# A helical minibinder for an Archaeoglobales cofactor biosynthesis protein

The starting design is a 78-residue minibinder that lays its helices 1 and 3 against a largely helical patch of the target, a dinitrogenase iron-molybdenum cofactor biosynthesis domain-containing protein from Archaeoglobales. All structures and binding effects here are computed predictions, with no experimental measurement behind them.

Target sequence: MRIAATTLKGGIDDIVTPQFGRTATFTIVDYDGGVKNVEVVENRAASQSSGAGIAAAQMLVDKKVEVLLTGHVGPKAMNVLRAAGIRAFVAEGLRVRDAVEKLLKGELEEITAPSSGMGKGMGRGMGGGRGRGMGGGMGGGRWR

Starting binder: QKFENIEELFRFFIEKLIKALKKLKGSKDYEKVQKKFEEKAFKRFVKEYKKFDGGDEDEEELKMMFKALVRIAKKKAQ

In silico complex, binder last:
């Protein structure tokens, strides 16, 4: 099983960061009855003006990642990850090592709906119109 | 073809790309034929995608999104 975690400096003892598309690095763990390999990959897309989440998802596809450990995933990136069969789980704030253990125990919450971590607390409380997020007029294709 | 959601749209194009890649496998001219097919499919993808998103999405993002679908298809076509 190939597992990617969003990280800062990277490594199995680094902390899972909240943002998928703009994370500094990915820590890729090969797990097969135990940790078999740990690879740290720089996220070159982190500084892009647009499409960072899409580019990050492309990299995970190229790396044959099966599971993503992060905090939040934007809607465009989430659709790419889902289309690739990459399952994402909430693990922000955990050490990568601990997040992998929790994943294997089924203790992590799966990310099934997109969200943004960068504006947490401020943007959502002000909107007032966020009630459903899945209103009929918006359909499944309305992502931002 | 009418799509109910983005996931259905993505699945359709991935399957279409897989089929094309498998058909072209081993052809001497496959790189040129594949490039033309992808360019044509991208134009259709943009047209269909815009029906869901309201039309003014960044063209660079749409291209990156479509390239992601091509990569998924190449992985699955192996």
């Amino acid at each position: 099983m190939r597992i990617a975690a969003t990280t800062l400096k990277g490594g199995i003892d680094d902390i899972v960061t909240p943002q998928f598309g703009r994370t500094a690095t990915f820590t890729i763990v090969d797990y097969d009855g135990g940790v078999k390999n740990v690879e740290v990959v720089e996220n070159r897309a982190a500084s892009q003006s647009s499409g960072a989440g899409i580019a990050a998802a492309q990299m995970l596809v190229d790396k044959k990642v099966e599971v993503l450990l992060t905090g939040h995933v934007g809607p465009k990136a989430m659709n790419v990850l889902r289309a690739a069969g990459i399952r994402a789980f909430v693990a922000e704030g955990l050490r990568v090592r601990d997040a992998v253990e929790k994943l294997l125990k089924g203790e992590l919450e799966e990310i099934t709906a997109p969200s943004s971590g960068m504006g947490k607390g401020m943007g959502r409380g002000m909107g007032g119109g966020r009630g459903r997020g899945m209103g009929g007029g918006m359909g499944g294709g309305r992502w931002r | 073809q009418k799509f109910e959601n983005i996931e259905e749209l993505f699945r359709f194009f991935i399957e279409k790309l897989i089929k094309a890649l498998k058909k072209l496998k081993g052809s001497k001219d496959y790189e040129k034929v594949q490039k033309k097919f992808e360019e044509k499919a991208f134009k259709r993808f943009v047209k269909e995608y815009k029906k869901f998103d309201g039309g003014d999405e960044d063209e660079e993002e749409l291209k990156m999104m479509f390239k992601a679908l091509v990569r998924i298809a190449k992985k699955k076509a192996q």

The binder's I6, F10, M64, M65, A68 and I72 cover a mostly nonpolar surface that includes target I54, A55, V61, V80, A83 and A84. At the edges, binder E61 forms a salt bridge with target K76, and binder R71 forms one with target D62. Replacements are always in the binder, and each variant is built on and compared with the template, the best design so far.

## Contacts from helices 1 and 3

In F10Q+R71S, the outgoing F10 lies against target N79, V80 and A83, while R71 engages target Q58 and D62. With both replacements applied, binding should stay about the same. The binder shifts, Q10 reaches only N79, and S71 hydrogen-bonds to Q58 and D62, perhaps offsetting the lost packing. The template is unchanged.

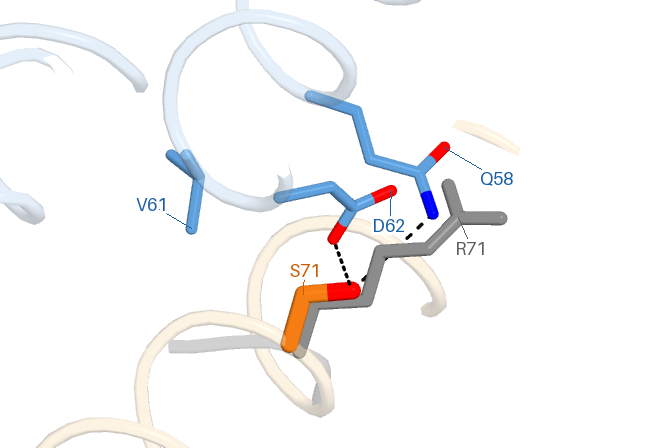
R71S beside target Q58, V61 and D62, with the old side chain gray, the new one orange and target residues blue. Each close-up shows one of several predicted models, with close polar atoms joined by dashes; the discussion ignores those that don't recur across predictions.

I6F replaces a helix 1 isoleucine that rests on target N79. For this variant, the interface is predicted to bind worse. F6 still meets N79, but the binder moves, bringing its I14 onto target A83. A ring may be too bulky to preserve the original fit.

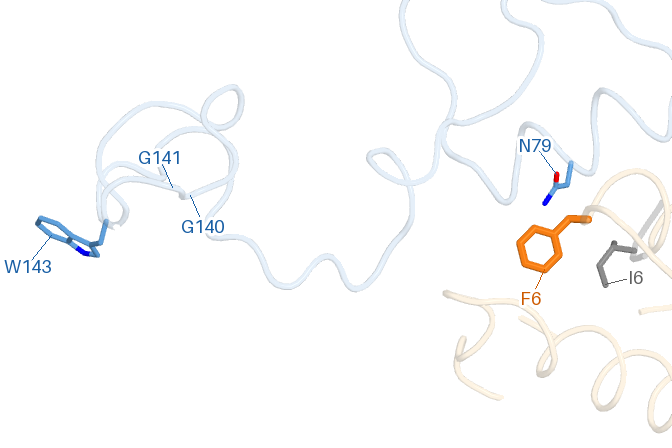
I6F with target N79, G140, G141 and W143.

Next is M64T+R71N, both in helix 3. M64 covers target G51, I54 and A55, and R71 pairs with target D62. The combination is expected to hurt binding. In the shifted complex, T64 misses G51, N71 keeps only a hydrogen bond to D62, and binder A68 leaves target V80. The shorter side chains probably cover too little surface.

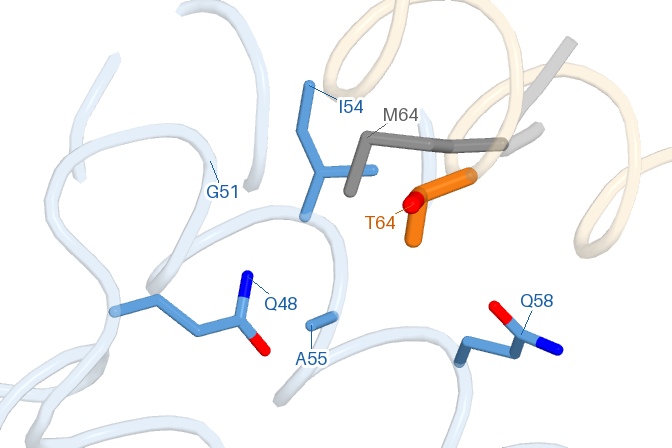
M64T with target G51, I54, A55 and Q58.

E7F changes a helix 1 glutamate that only grazes target R82. When it is applied, binding should weaken. F7 settles against R82, but binder M64 loses its backbone hydrogen bond to target Q58. The rigid ring may fit this edge poorly, despite the added contact.

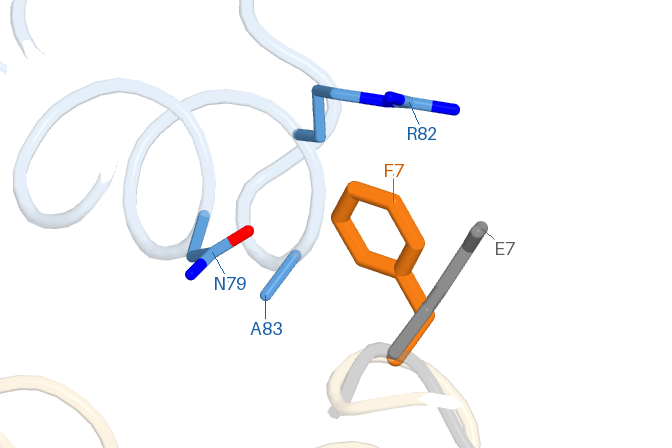
E7F with target N79, R82 and A83.

## Helix 2 and the adjoining loop

F52W enlarges a helix 2 residue with no stable target contact. The modelled interface binds worse. W52 makes no stable contact either, yet the binder repositions and its K75 meets target D62. The effect is probably indirect, through the binder's own packing.

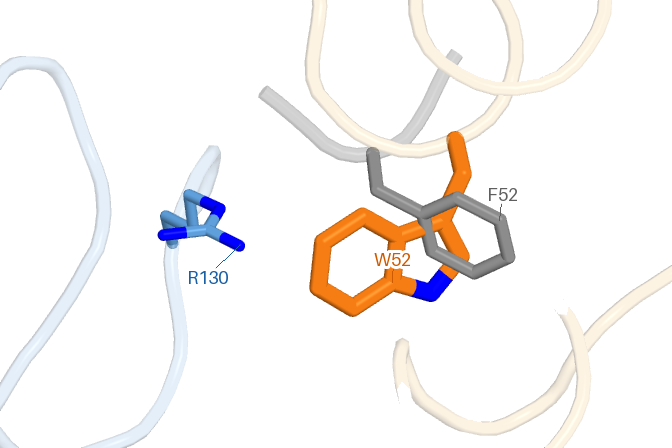
F52W near target R130, with the old binder superimposed on the new pose.

Consider D58N, at a loop aspartate that hydrogen-bonds to target S50. It makes little difference to predicted binding, and the template stays. N58 only brushes S50, while helix 1 gains some contact and helix 3 loses some. The S50 bond appears dispensable.

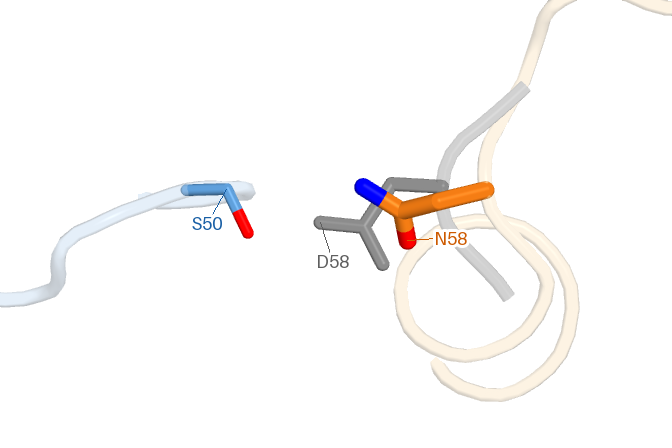
D58N with target S50.

## The face of helix 3 and its surroundings

K67Y+I72F puts two rings on helix 3, where K67 skims target Q58 and I72 nestles against target V61, A83 and A84. With this pair, binding should weaken sharply. No reliable bound arrangement emerges, so new contacts cannot be read. Crowding at position 72 is plausible, though either replacement could be responsible.

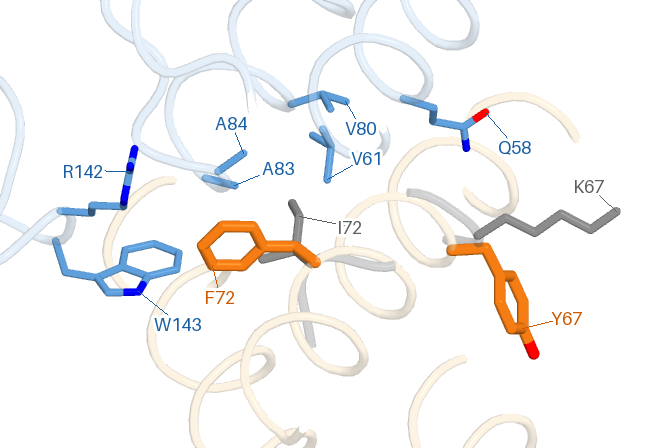
I72F and K67Y with target Q58, V61, V80, A83 and A84.

D53H+K76F alters two marginal contacts, loop D53 with target W143 and the binder's K76 with target A83. This variant is predicted to bind worse. The binder shifts, and neither new residue holds a contact, which leaves the cause unclear.

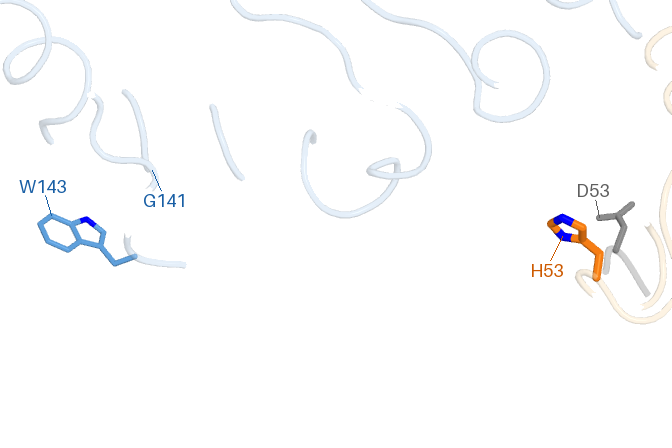
D53H with target G141 and W143.

Now take E61T+A68V. Binder E61 touches target S50, hydrogen-bonds to the target's G51 backbone and pairs with its K76, while A68 sits on target Q58 and V80. The pair hurts predicted binding. T61 loses both polar bonds, and although V68 keeps the alanine's partners, binder M64 and I72 lose contacts. Threonine lacks the glutamate's reach and charge, and valine may also wedge the surfaces apart.

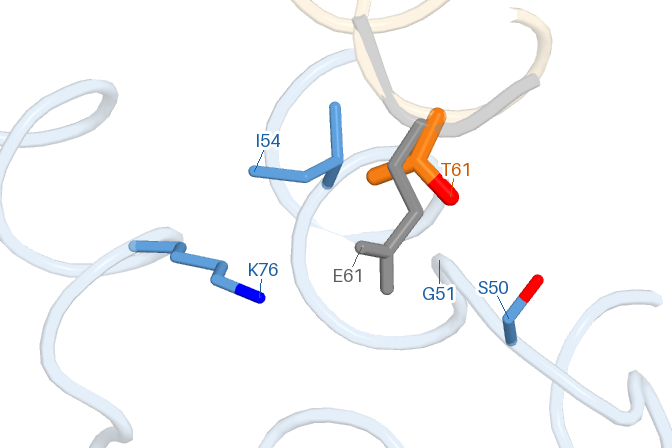
E61T with target S50, G51, I54 and K76.

F52D+M64Y replaces F52, which has no lasting target contact, and M64, which lies over target G51, I54 and A55. Binding should weaken greatly. The complex has no dependable modelled arrangement. Aspartate may destabilize the binder's fold, or tyrosine may fit badly where flexible methionine lay.

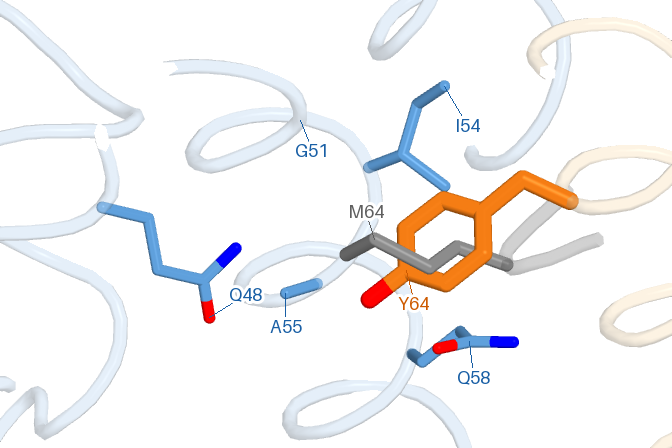
M64Y with target G51, I54, A55 and Q58.

## The loop and the polar edges

G55E adds a side chain at a binder loop position with no regular target contact. For this variant, the interface is predicted to bind better, and it becomes the template. E55 makes no steady contact either, and binder E61 stops packing on target K76 while keeping the salt bridge. Contacts do not explain the gain, though replacing glycine may stiffen the loop.

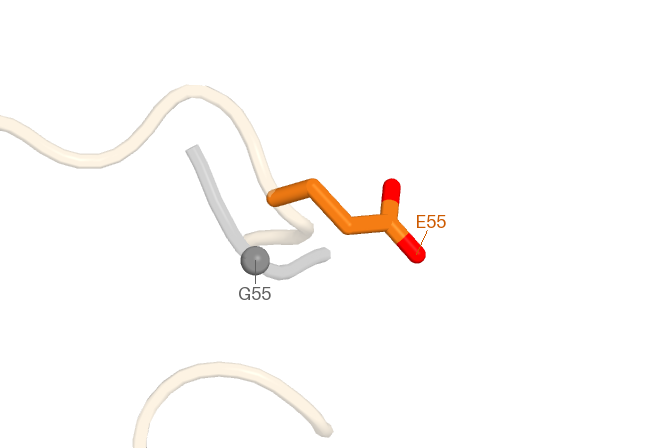
G55E, with no target residue near enough to draw.

Next comes D58Y+R71N, where binder D58 bonds to target S50 and R71 lies along target Q58 and D62. It is expected to hurt binding. Y58 moves onto target K76, which loses its salt bridge to binder E57. N71 hydrogen-bonds to D62, and binder A68 again leaves target V80. Losses at both edges probably outweigh the ring's new contact.

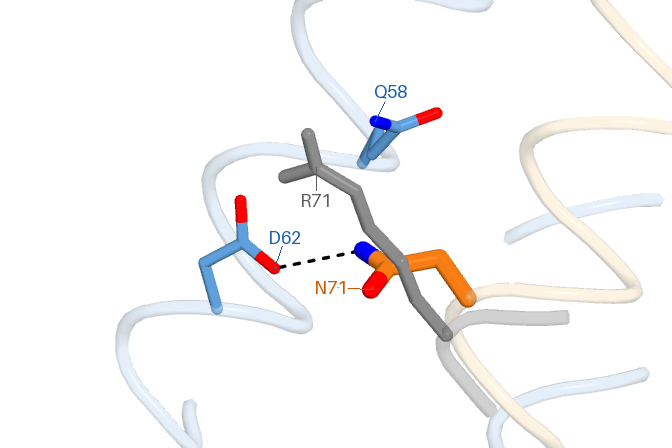
R71N with target Q58 and D62.

I6Y+R71H changes the residues resting on target N79 and pairing with target D62, respectively. When both are applied, binding should fall steeply. Y6 stays on N79, H71 touches target V61 and hydrogen-bonds to D62, and binder E61 slips off target S50. The result echoes I6F, but the modest contact changes do not account for its size.

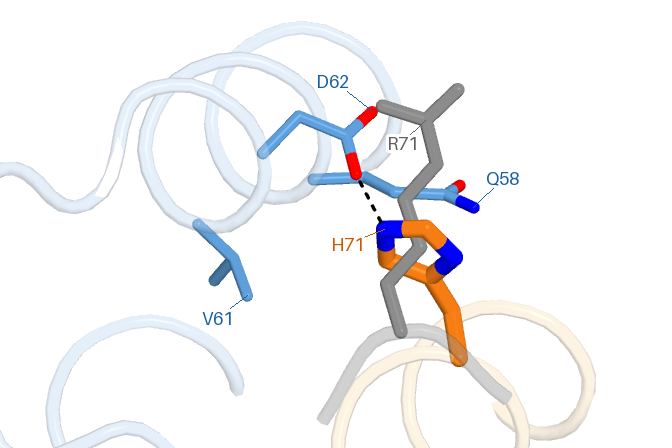
R71H with target Q58, V61 and D62.

E61D+R71Q shortens both residues that began in salt bridges, E61 with target K76 and R71 with target D62. The interface is computed to bind worse. D61 retains its bridge but loses the target's G51 backbone bond and the packing nearby, while Q71 hydrogen-bonds to D62. Charge alone seems insufficient at position 61, although Q71 may share the cost.

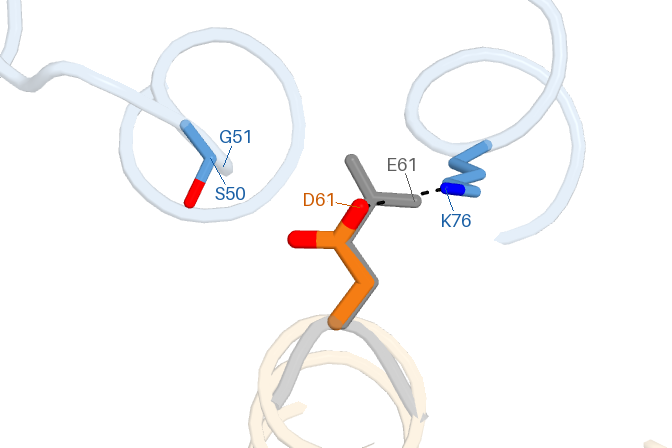
E61D with target S50, G51 and K76, the old binder overlaid on the new pose.

## Around the C-terminus of helix 3 and the loop

Consider R71S+K76R. R71 pairs with target D62, and the binder's K76 only skims target A83. The combination helps predicted binding and becomes the template. S71 hydrogen-bonds to target Q58, and R76 to the backbone of A83. Arginine's reach and multiple donors suit a backbone carbonyl, but neither replacement is tested alone.

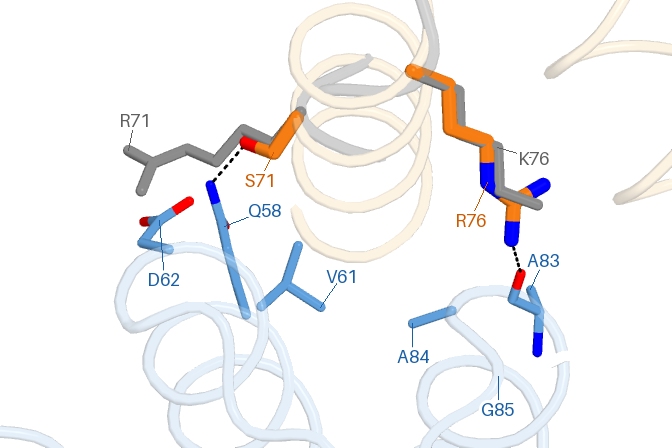
R71S and K76R with target Q58, D62, A83 and A84.

In E7L+K75N, the template's E7 has no persistent contact and its K75 lies against target K64. With these applied, binding should strengthen, and both are carried forward. L7 packs against target R82 and A83, and N75 hydrogen-bonds to target K64 and the V61 backbone. Binder R76 also reaches the target's A84 backbone. Leucine may fit where phenylalanine did not, and asparagine removes a like-charge pairing, so either could contribute.

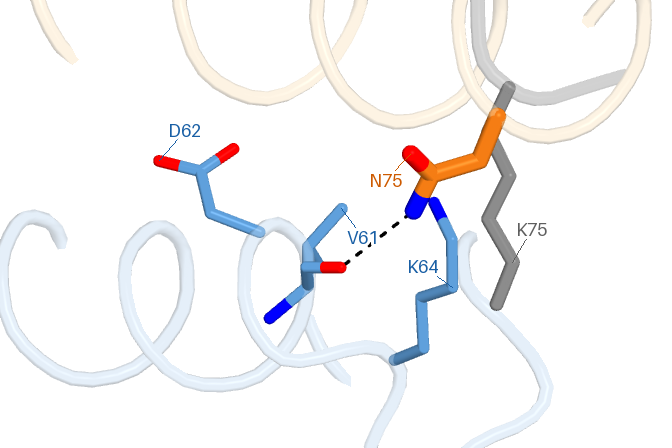
K75N with target V61, D62 and K64.

D53S+E57D changes two loop residues: D53 has no stable contact, and E57 forms a salt bridge with target K76. The modelled interface binds about the same, and the template stays. Neither new residue holds a contact. The bridge may matter little because binder E61 also pairs with that lysine.

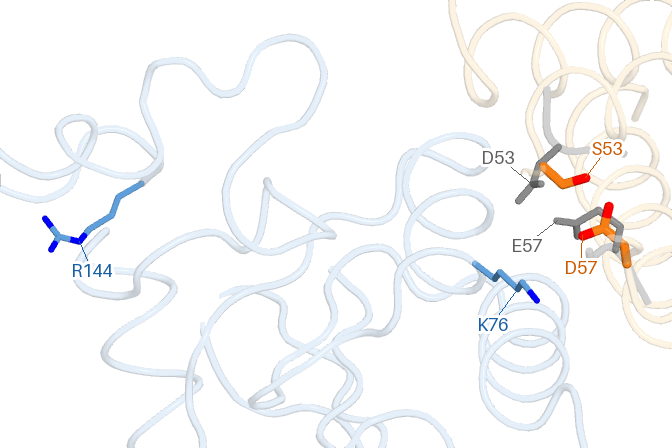
E57D and D53S with target K76 and R144.

## What the target favors

The best design carries E7L+G55E+R71S+K75N+K76R. It is predicted to bind far better than the start, with a confidently modelled interface.

Final binder: QKFENILELFRFFIEKLIKALKKLKGSKDYEKVQKKFEEKAFKRFVKEYKKFDGEDEDEEELKMMFKALVSIAKNRAQ

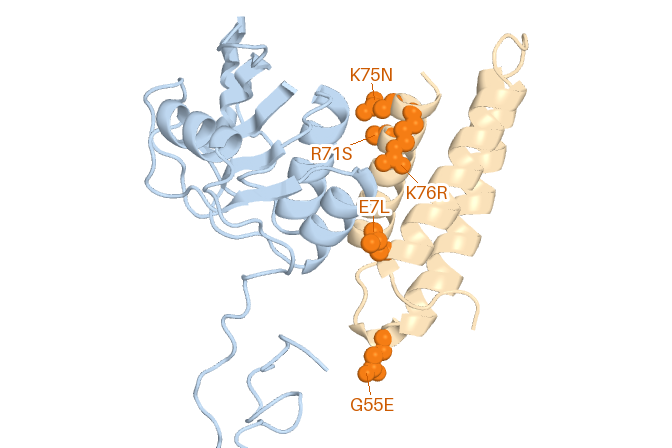
The whole final complex, with the target pale blue, the binder pale orange and side chains that differ from the start as orange spheres.

The predictions favor a nonpolar center, with binder M64, M65, A68 and I72 spanning the target from I54 to A84, and I6, L7, F10 and I14 along target N79 to A83. Aliphatic side chains fare better than rings at binder positions 6 and 7, while the ring at 10 appears more negotiable.

At the edges, they favor a full-length glutamate at binder 61, reaching both target G51 and K76. They also favor the hydrogen-bonding set S71, N75 and R76, facing target Q58, D62, K64 and the backbone of V61, A83 and A84. Away from the contacts, glutamate is preferred over glycine at binder 55, and F52 is best retained.

The models argue against added aromatic bulk, since every variant that introduces a ring is predicted to bind worse. Shortening binder 61 or 64, or placing asparagine, glutamine or histidine at 71, also looks unfavorable, though that evidence comes entirely from paired replacements.